The target was MobC, a plasmid mobilization relaxosome protein from Clostridium, or possibly one domain of it. The site was a long helical surface, with hydrophobic side chains flanked by polar and charged ones. Nothing was tested at the bench: all structures and binding outcomes were computed.

Target sequence: MNKSRPKQMIFRVNEKEKEQILKKVKRSKLNQNKYLLKCALDKEIHVIDGLHDMTIELKRIGNNLNQLTRAVNEGQANCSKELESIKGELSETWQLLRSLIQRQV

Starting minibinder, 83 residues: MEKELIKIAKLFSELSYEFLELIQEILSKRKDEKLAEKVLEVLEESFEEMEEAFDEGNFDKFEKSFKKADEALDVFEEELEKK

Here is the predicted structure of the unmutated complex.
Amino acid sequence: MNKSRPKQMIFRVNEKEKEQILKKVKRSKLNQNKYLLKCALDKEIHVIDGLHDMTIELKRIGNNLNQLTRAVNEGQANCSKELESIKGELSETWQLLRSLIQRQV
Amino acid sequence: MEKELIKIAKLFSELSYEFLELIQEILSKRKDEKLAEKVLEVLEESFEEMEEAFDEGNFDKFEKSFKKADEALDVFEEELEKK
């Protein structure tokens, strides 16, 4: 019973949406009411977590790119595996960034 | 190999500029406007220098510019953890 929150909001979901929401609530370790309020009201907290992940990934890609650039400049041959790895990380990080921008708007 | 590296560096630069725009949006809402402005200035400058380093093939310049960006990102993360 939310005595400090006496107002009620109602929304409809299908069965698949219900299962997905309940799974996310469980992962968050928050109760359902608090989880939904944070998702709907406090974008700053959710965006901060995403920004942290983005910072980590950007630093990782940059460091790997720096190391690869040095190796190529020093004449090391056959860095194709490293190139493919960086391409994959860029693709995944771009998808994360797009997702984060969409939630911000 | 060199062509592929340049292509990847351009993609990294594009990703960095898009992230900078998001950082700018978030920091504009914070109370410490002077710190936010300095962090954004350093990030923008360092990202530009990294792109220039790739265009010039100056890998020492890239390493220095990346380290500057890395340090500014550390400051950005500290600011995000404040209330």
């Amino acid at each position: 019973m939310n005595k400090s929150r006496p107002k009620q909001m109602i929304f409809r979901v299908n069965e698949k949406e219900k299962e997905q929401i309940l799974k996310k609530v469980k992962r968050s370790k928050l109760n359902q009411n608090k989880y939904l309020l944070k998702c709907a009201l406090d974008k700053e907290i959710h965006v901060i977590d995403g920004l942290h992940d983005m910072t980590i990934e950007l630093k990782r890609i940059g460091n790997n790119l720096n190391q690869l650039t040095r190796a190529v400049n020093e004449g090391q041959a056959n860095c194709s595996k490293e190139l493919e790895s960086i391409k994959g990380e860029l693709s995944e990080t771009w998808q994360l960034l797009r997702s984060l921008i969409q939630r911000q708007v | 190999m060199e062509k592929e590296l340049i292509k990847i560096a351009k993609l990294f630069s594009e990703l960095s500029y898009e992230f900078l725009e998001l950082i700018q949006e978030i920091l504009s809402k914070r109370k410490d406007e002077k710190l936010a402005e300095k962090v954004l200035e350093v990030l923008e400058e360092s990202f530009e220098e990294m792109e220039e380093a790739f265009d010039e093939g100056n890998f020492d310049k890239f390493e220095k510019s990346f380290k500057k960006a890395d340090e500014a990102l550390d400051v950005f993360e500290e600011e995000l953890e404040k209330k």

The binder's first helix laid F12, L15, F19 and L22 along a strip that included target L51, M54, L58, W94 and L97. Its third helix ran alongside, pairing E63 with target R70, and D70 and D74 with target K59. Each variant was made from the current lead and compared with it.

The predicted effect of F19Y was weaker binding. In helix 1, F19 had rested against target L51, M54 and L58, and the tyrosine variant could not be placed reliably. The added hydroxyl may have been hard to accommodate in this particular background, since a buried polar group needs a well-positioned partner.

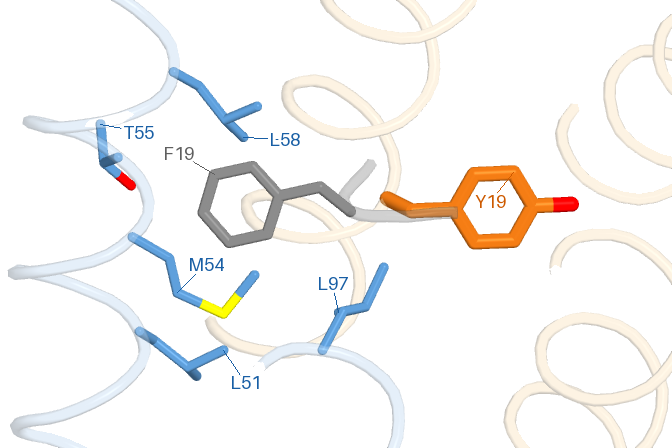
F19Y near target L51, M54, T55 and L58, with the old side chain in gray, the new one in orange and target residues in blue. Here and below, any dashes link polar atoms that lie close in one sampled model; the text counts only contacts that most of the models share.

Modelled affinity after K29R was reduced. K29, late in helix 1, had only grazed target Q104, and arginine kept its positive charge, yet the binding arrangement became uncertain. The contacts did not explain this result.

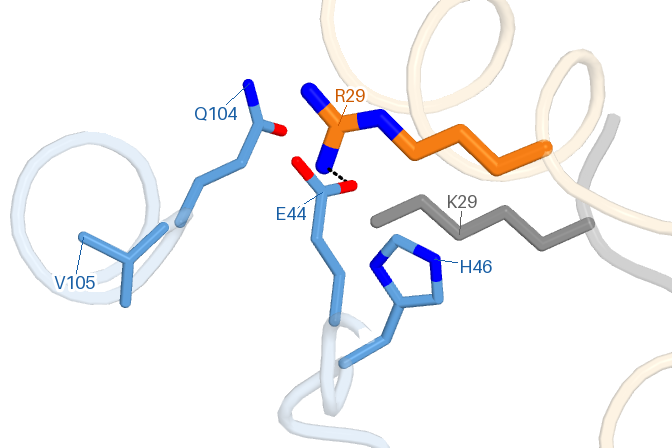
K29R beside target E44, H46, Q104 and V105.

M1Y/E4N/L80W amounted to a large predicted setback. Binder M1 had touched target N78, C79, S80 and L83, E4 had met L83, and L80 in helix 3 had covered I48 and L51. No dependable complex emerged. Larger rings may have crowded the ends of the interface, but no single replacement could be blamed.

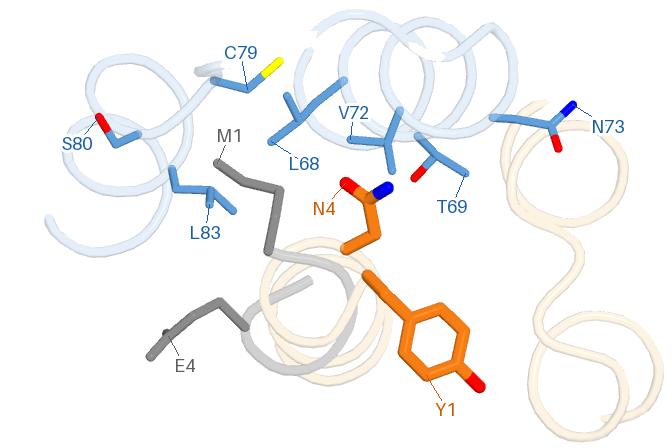
M1Y and E4N overlaid on the earlier pose, near target V72, C79, S80 and L83.

The expected effect of E77D was stronger binding, and this variant became the current lead. The shorter acid in helix 3 kept the hydrogen bond and packing with target H52 but let go of T55. Elsewhere, binder L22 gained target L97 and I101, and binder I26 reached Q104, while binder F76 left L51. A small shift favoring helix 1 may have supplied the benefit.

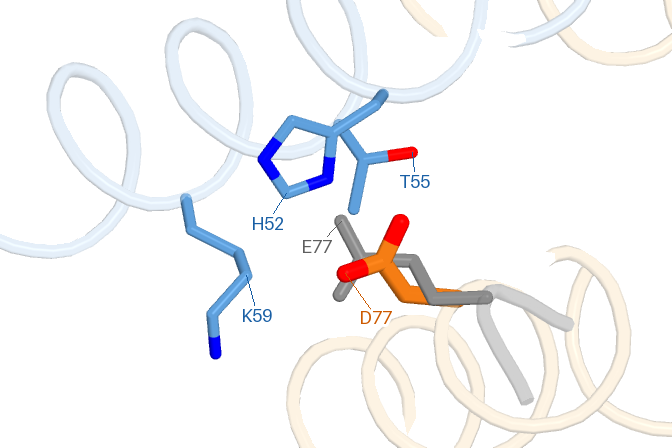
E77D with target H52, T55 and K59.

Predicted affinity after E63Q fell sharply. In helix 3, E63 had leaned on target N66 and formed a salt bridge with R70, whereas the variant had no trustworthy placement. Glutamine is nearly the same size but neutral, which pointed to the charge as the important feature.

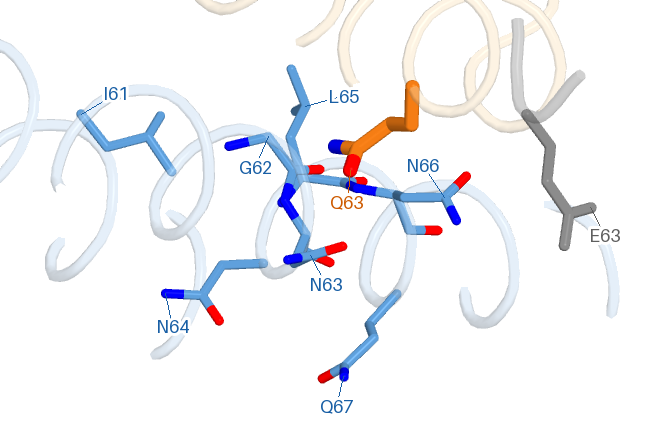
E63Q overlaid on the earlier pose, near target G62, N63, L65 and N66.

E21D came out as a neutral change in the predictions and was not kept. Neither acid at this helix 1 position made lasting contact with the target. Binder F76 regained target L51, without an evident benefit.

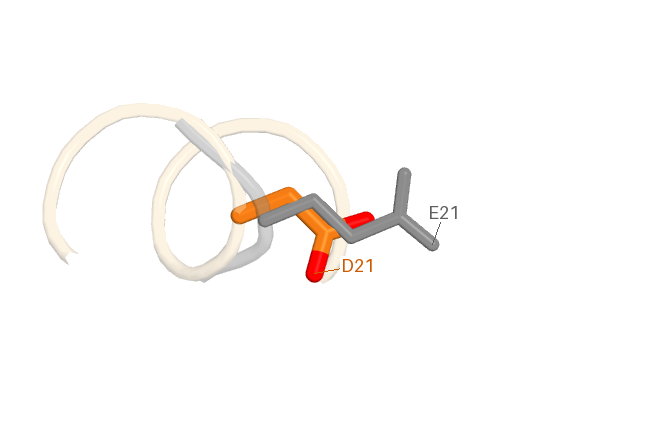
E21D, with no target residue close enough to be drawn.

The computed effect of E18L/E25Y/E63Y was much weaker binding. In helix 1, E18 had lain against target W94 and L97, while E25 had no regular partner. The variant could not be docked convincingly. Removing the binder's charge opposite target R70 was a plausible cause, given E63Q, although the other replacements could have contributed.

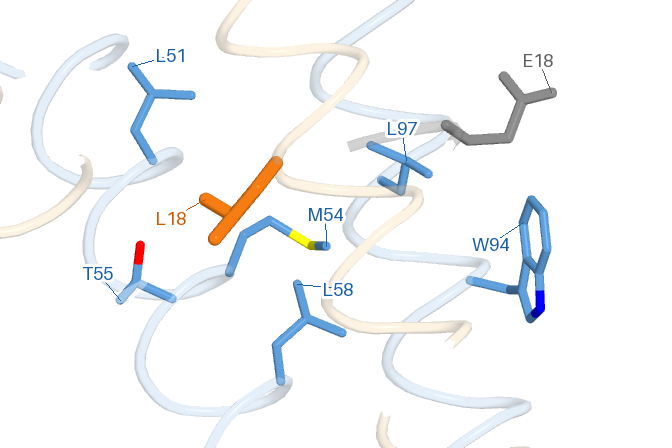
E18L overlaid on the earlier pose, with target M54, L58, W94 and L97.

Expected affinity after L5I/L11W/D77L improved, and all three were carried forward. In helix 1, I5 retained target L68 and V72 but lost T69. Binder L11 had only brushed target L90 and W94, whereas the larger W11 lay against K87, L90 and S91. In helix 3, L77 traded the hydrogen bond to target H52 for packing across H52, T55, I56 and K59. Broader nonpolar coverage probably helped, though the credit could not be divided.

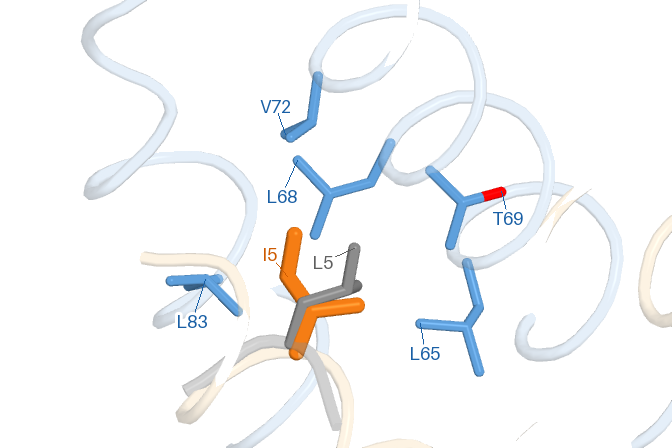
L5I among target L65, L68, T69, V72 and L83.

I8V was, in sum, a predicted improvement and joined the current lead. Just before the replacement, this helix 1 position contacted target K87. Valine met both K87 and L83, and binder I5 also reached L83, although binder F19 lost target L97. Trimming the side chain perhaps let this end of the helix settle closer.

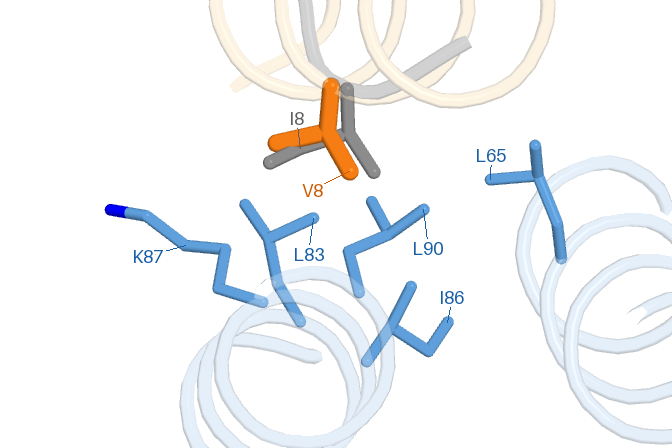
I8V facing target L83, I86, K87 and L90.

The modelled effect of F19Y/K29R/F59E was far weaker binding, with no reliable bound structure. The first two replacements had each been unfavorable alone. The third put a charge in helix 3 where a ring had covered target T69 and N73, which may have added to the cost.

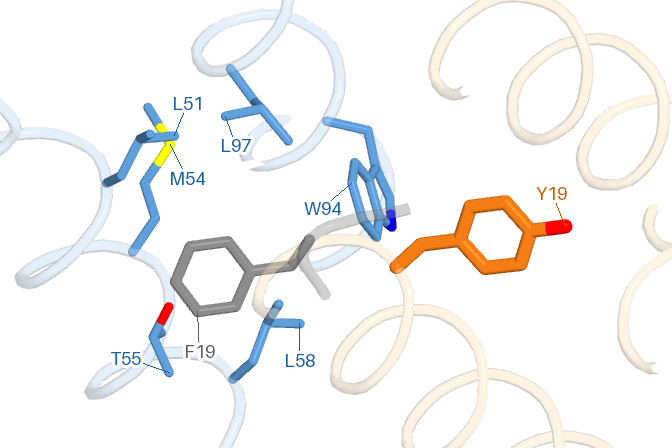
F19Y with target L51, M54, T55, L58, W94 and L97.

Computed affinity after K29H/F76L/L77T was greatly reduced. H29 lost the lysine's faint touch on target Q104. In helix 3, L76 no longer reached target L51 and T55, and T77 merely skimmed H52 where leucine had spanned H52, T55, I56 and K59. Binder L73 and L80 also lost contacts, suggesting that smaller side chains loosened this whole stretch.

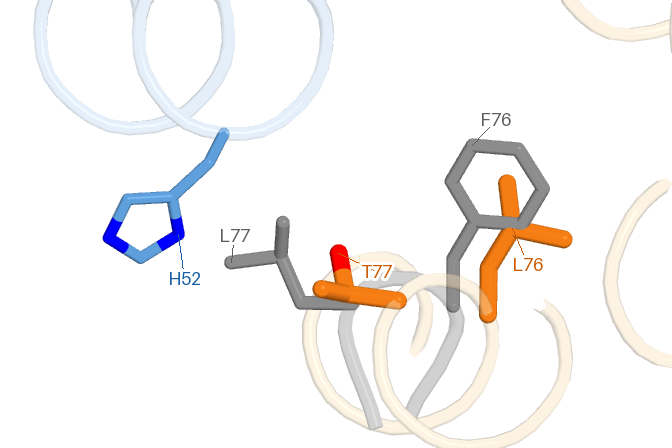
L77T and F76L near target H52, with the old binder overlaid on the new pose.

I26V registered as a predicted setback. Near the end of helix 1, isoleucine had touched target V47, L51 and Q104, but valine held only L51. Binder L15, L22 and L80 shed contacts too. The same trimming that helped at position 8 apparently left this side chain too short.

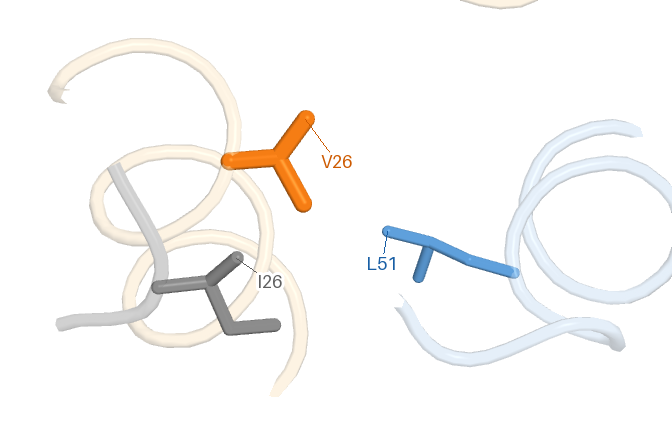
I26V beside target L51, with the old binder overlaid on the new pose.

The predicted effect of F19Y/I26L/F54T was stronger binding, making this the current lead. Y19 kept the ring's packing, added target L97, and hydrogen-bonded to target T55 and the backbone of L51. L26 preserved the contacts with target V47, L51 and Q104, while T54 in helix 2 gave up only a marginal touch on L65. Binder L15 gained target M54, though binder F59 and F62 lost N73 and N66, respectively. Since F19Y alone had hurt the starting design, its hydroxyl presumably needed the surrounding changes to find partners. Which replacement drove the gain remained unresolved.

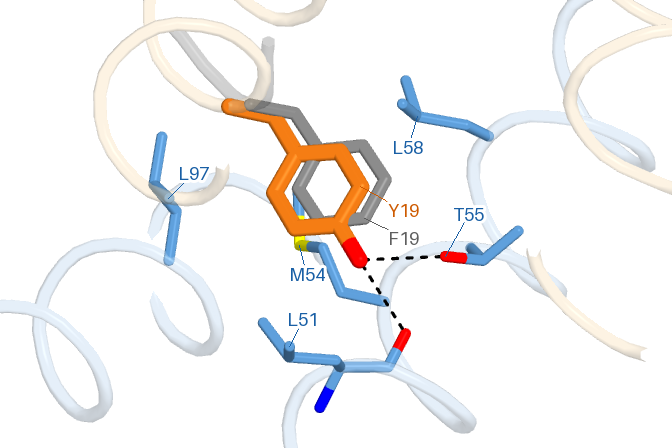
F19Y among target L51, M54, T55, L58 and L97.

Modelled affinity after L15I was essentially unchanged, so leucine stayed. In the middle of helix 1, L15 had contacted target M54, L58, T93, W94 and L97, while isoleucine kept only W94. Binder W11 also lost target K87. Binder E18, however, exchanged target W94 for I101 and a salt bridge with R98, which may have compensated.

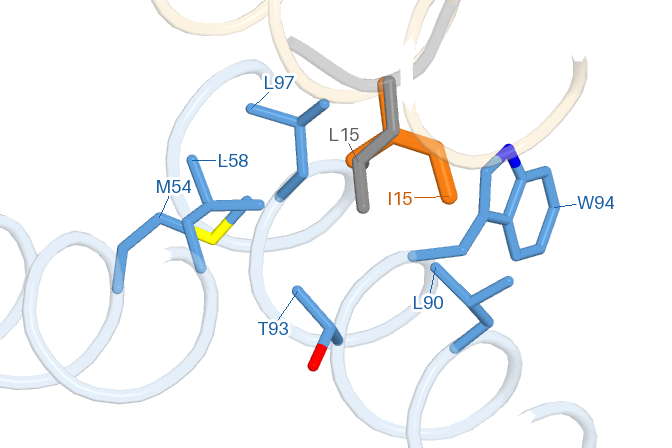
L15I near target M54, L58, T93, W94 and L97.

A9K/L20A/L22Q added up to a major computed setback, and its placement was uncertain. All three sat in helix 1, where A9 had scarcely met target L65, L20 had no stable target contact, and L22 had nestled against target L100 and I101. A polar amide probably suited that greasy patch poorly, though the other replacements might also have disturbed the interface or the binder's fold.

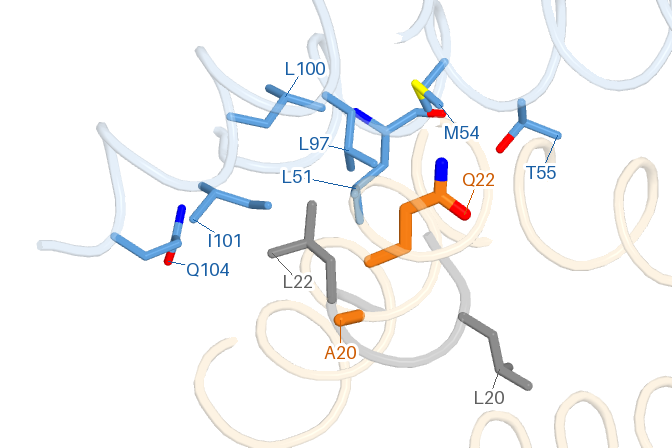
L22Q and L20A overlaid on the earlier pose, with target L51, L97, L100 and I101.

The expected effect of M1S/L15S/F66M was much weaker binding. Binder M1 had touched target C79 and S80, L15 had filled the patch around target L58 and W94, and F66 in helix 3 had covered target K59, G62 and N63. No convincing complex remained. Serine offers little of the nonpolar surface that isoleucine had preserved at position 15, but losing the ring over a target glycine could also have mattered.

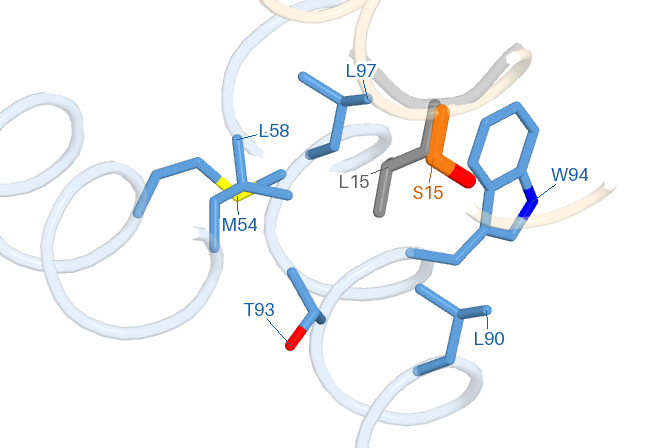
L15S with target M54, L58, L90, T93, W94 and L97.

The best design overall carried L5I/I8V/L11W/F19Y/I26L/F54T/E77L. It was predicted to bind far better than the start, with a confidently modelled interface.

Final sequence: MEKEIIKVAKWFSELSYEYLELIQELLSKRKDEKLAEKVLEVLEESFEEMEEATDEGNFDKFEKSFKKADEALDVFLEELEKK

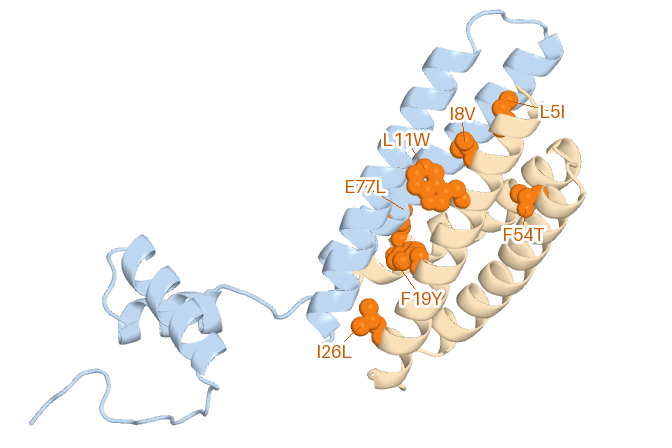
The whole final complex, with the target in pale blue, the binder in pale orange and side chains that differ from the start as orange spheres.

Overall, the predictions favored a long hydrophobic face on binder helix 1. I5 and a compact V8 sat by target L83, W11 by L90 and W94, F12 and L15 around L58, and L22 against L100 and I101. Position 26 seemed to need the reach of leucine or isoleucine. Position 19 carried an aromatic ring, with tyrosine favored only in a combination where its hydroxyl found hydrogen bonds.

On helix 3, the favored design kept E63 opposite target R70, D70 and D74 opposite K59, and F66 over G62, with L73, L77 and L80 covering the stretch from target I48 to K59. The clearest things to avoid were neutralizing E63 and shortening position 26, along with the unexplained K29R. Evidence from combined replacements also argued against serine at 15, glutamine at 22, an acid at 59, and smaller side chains at 76 and 77 together.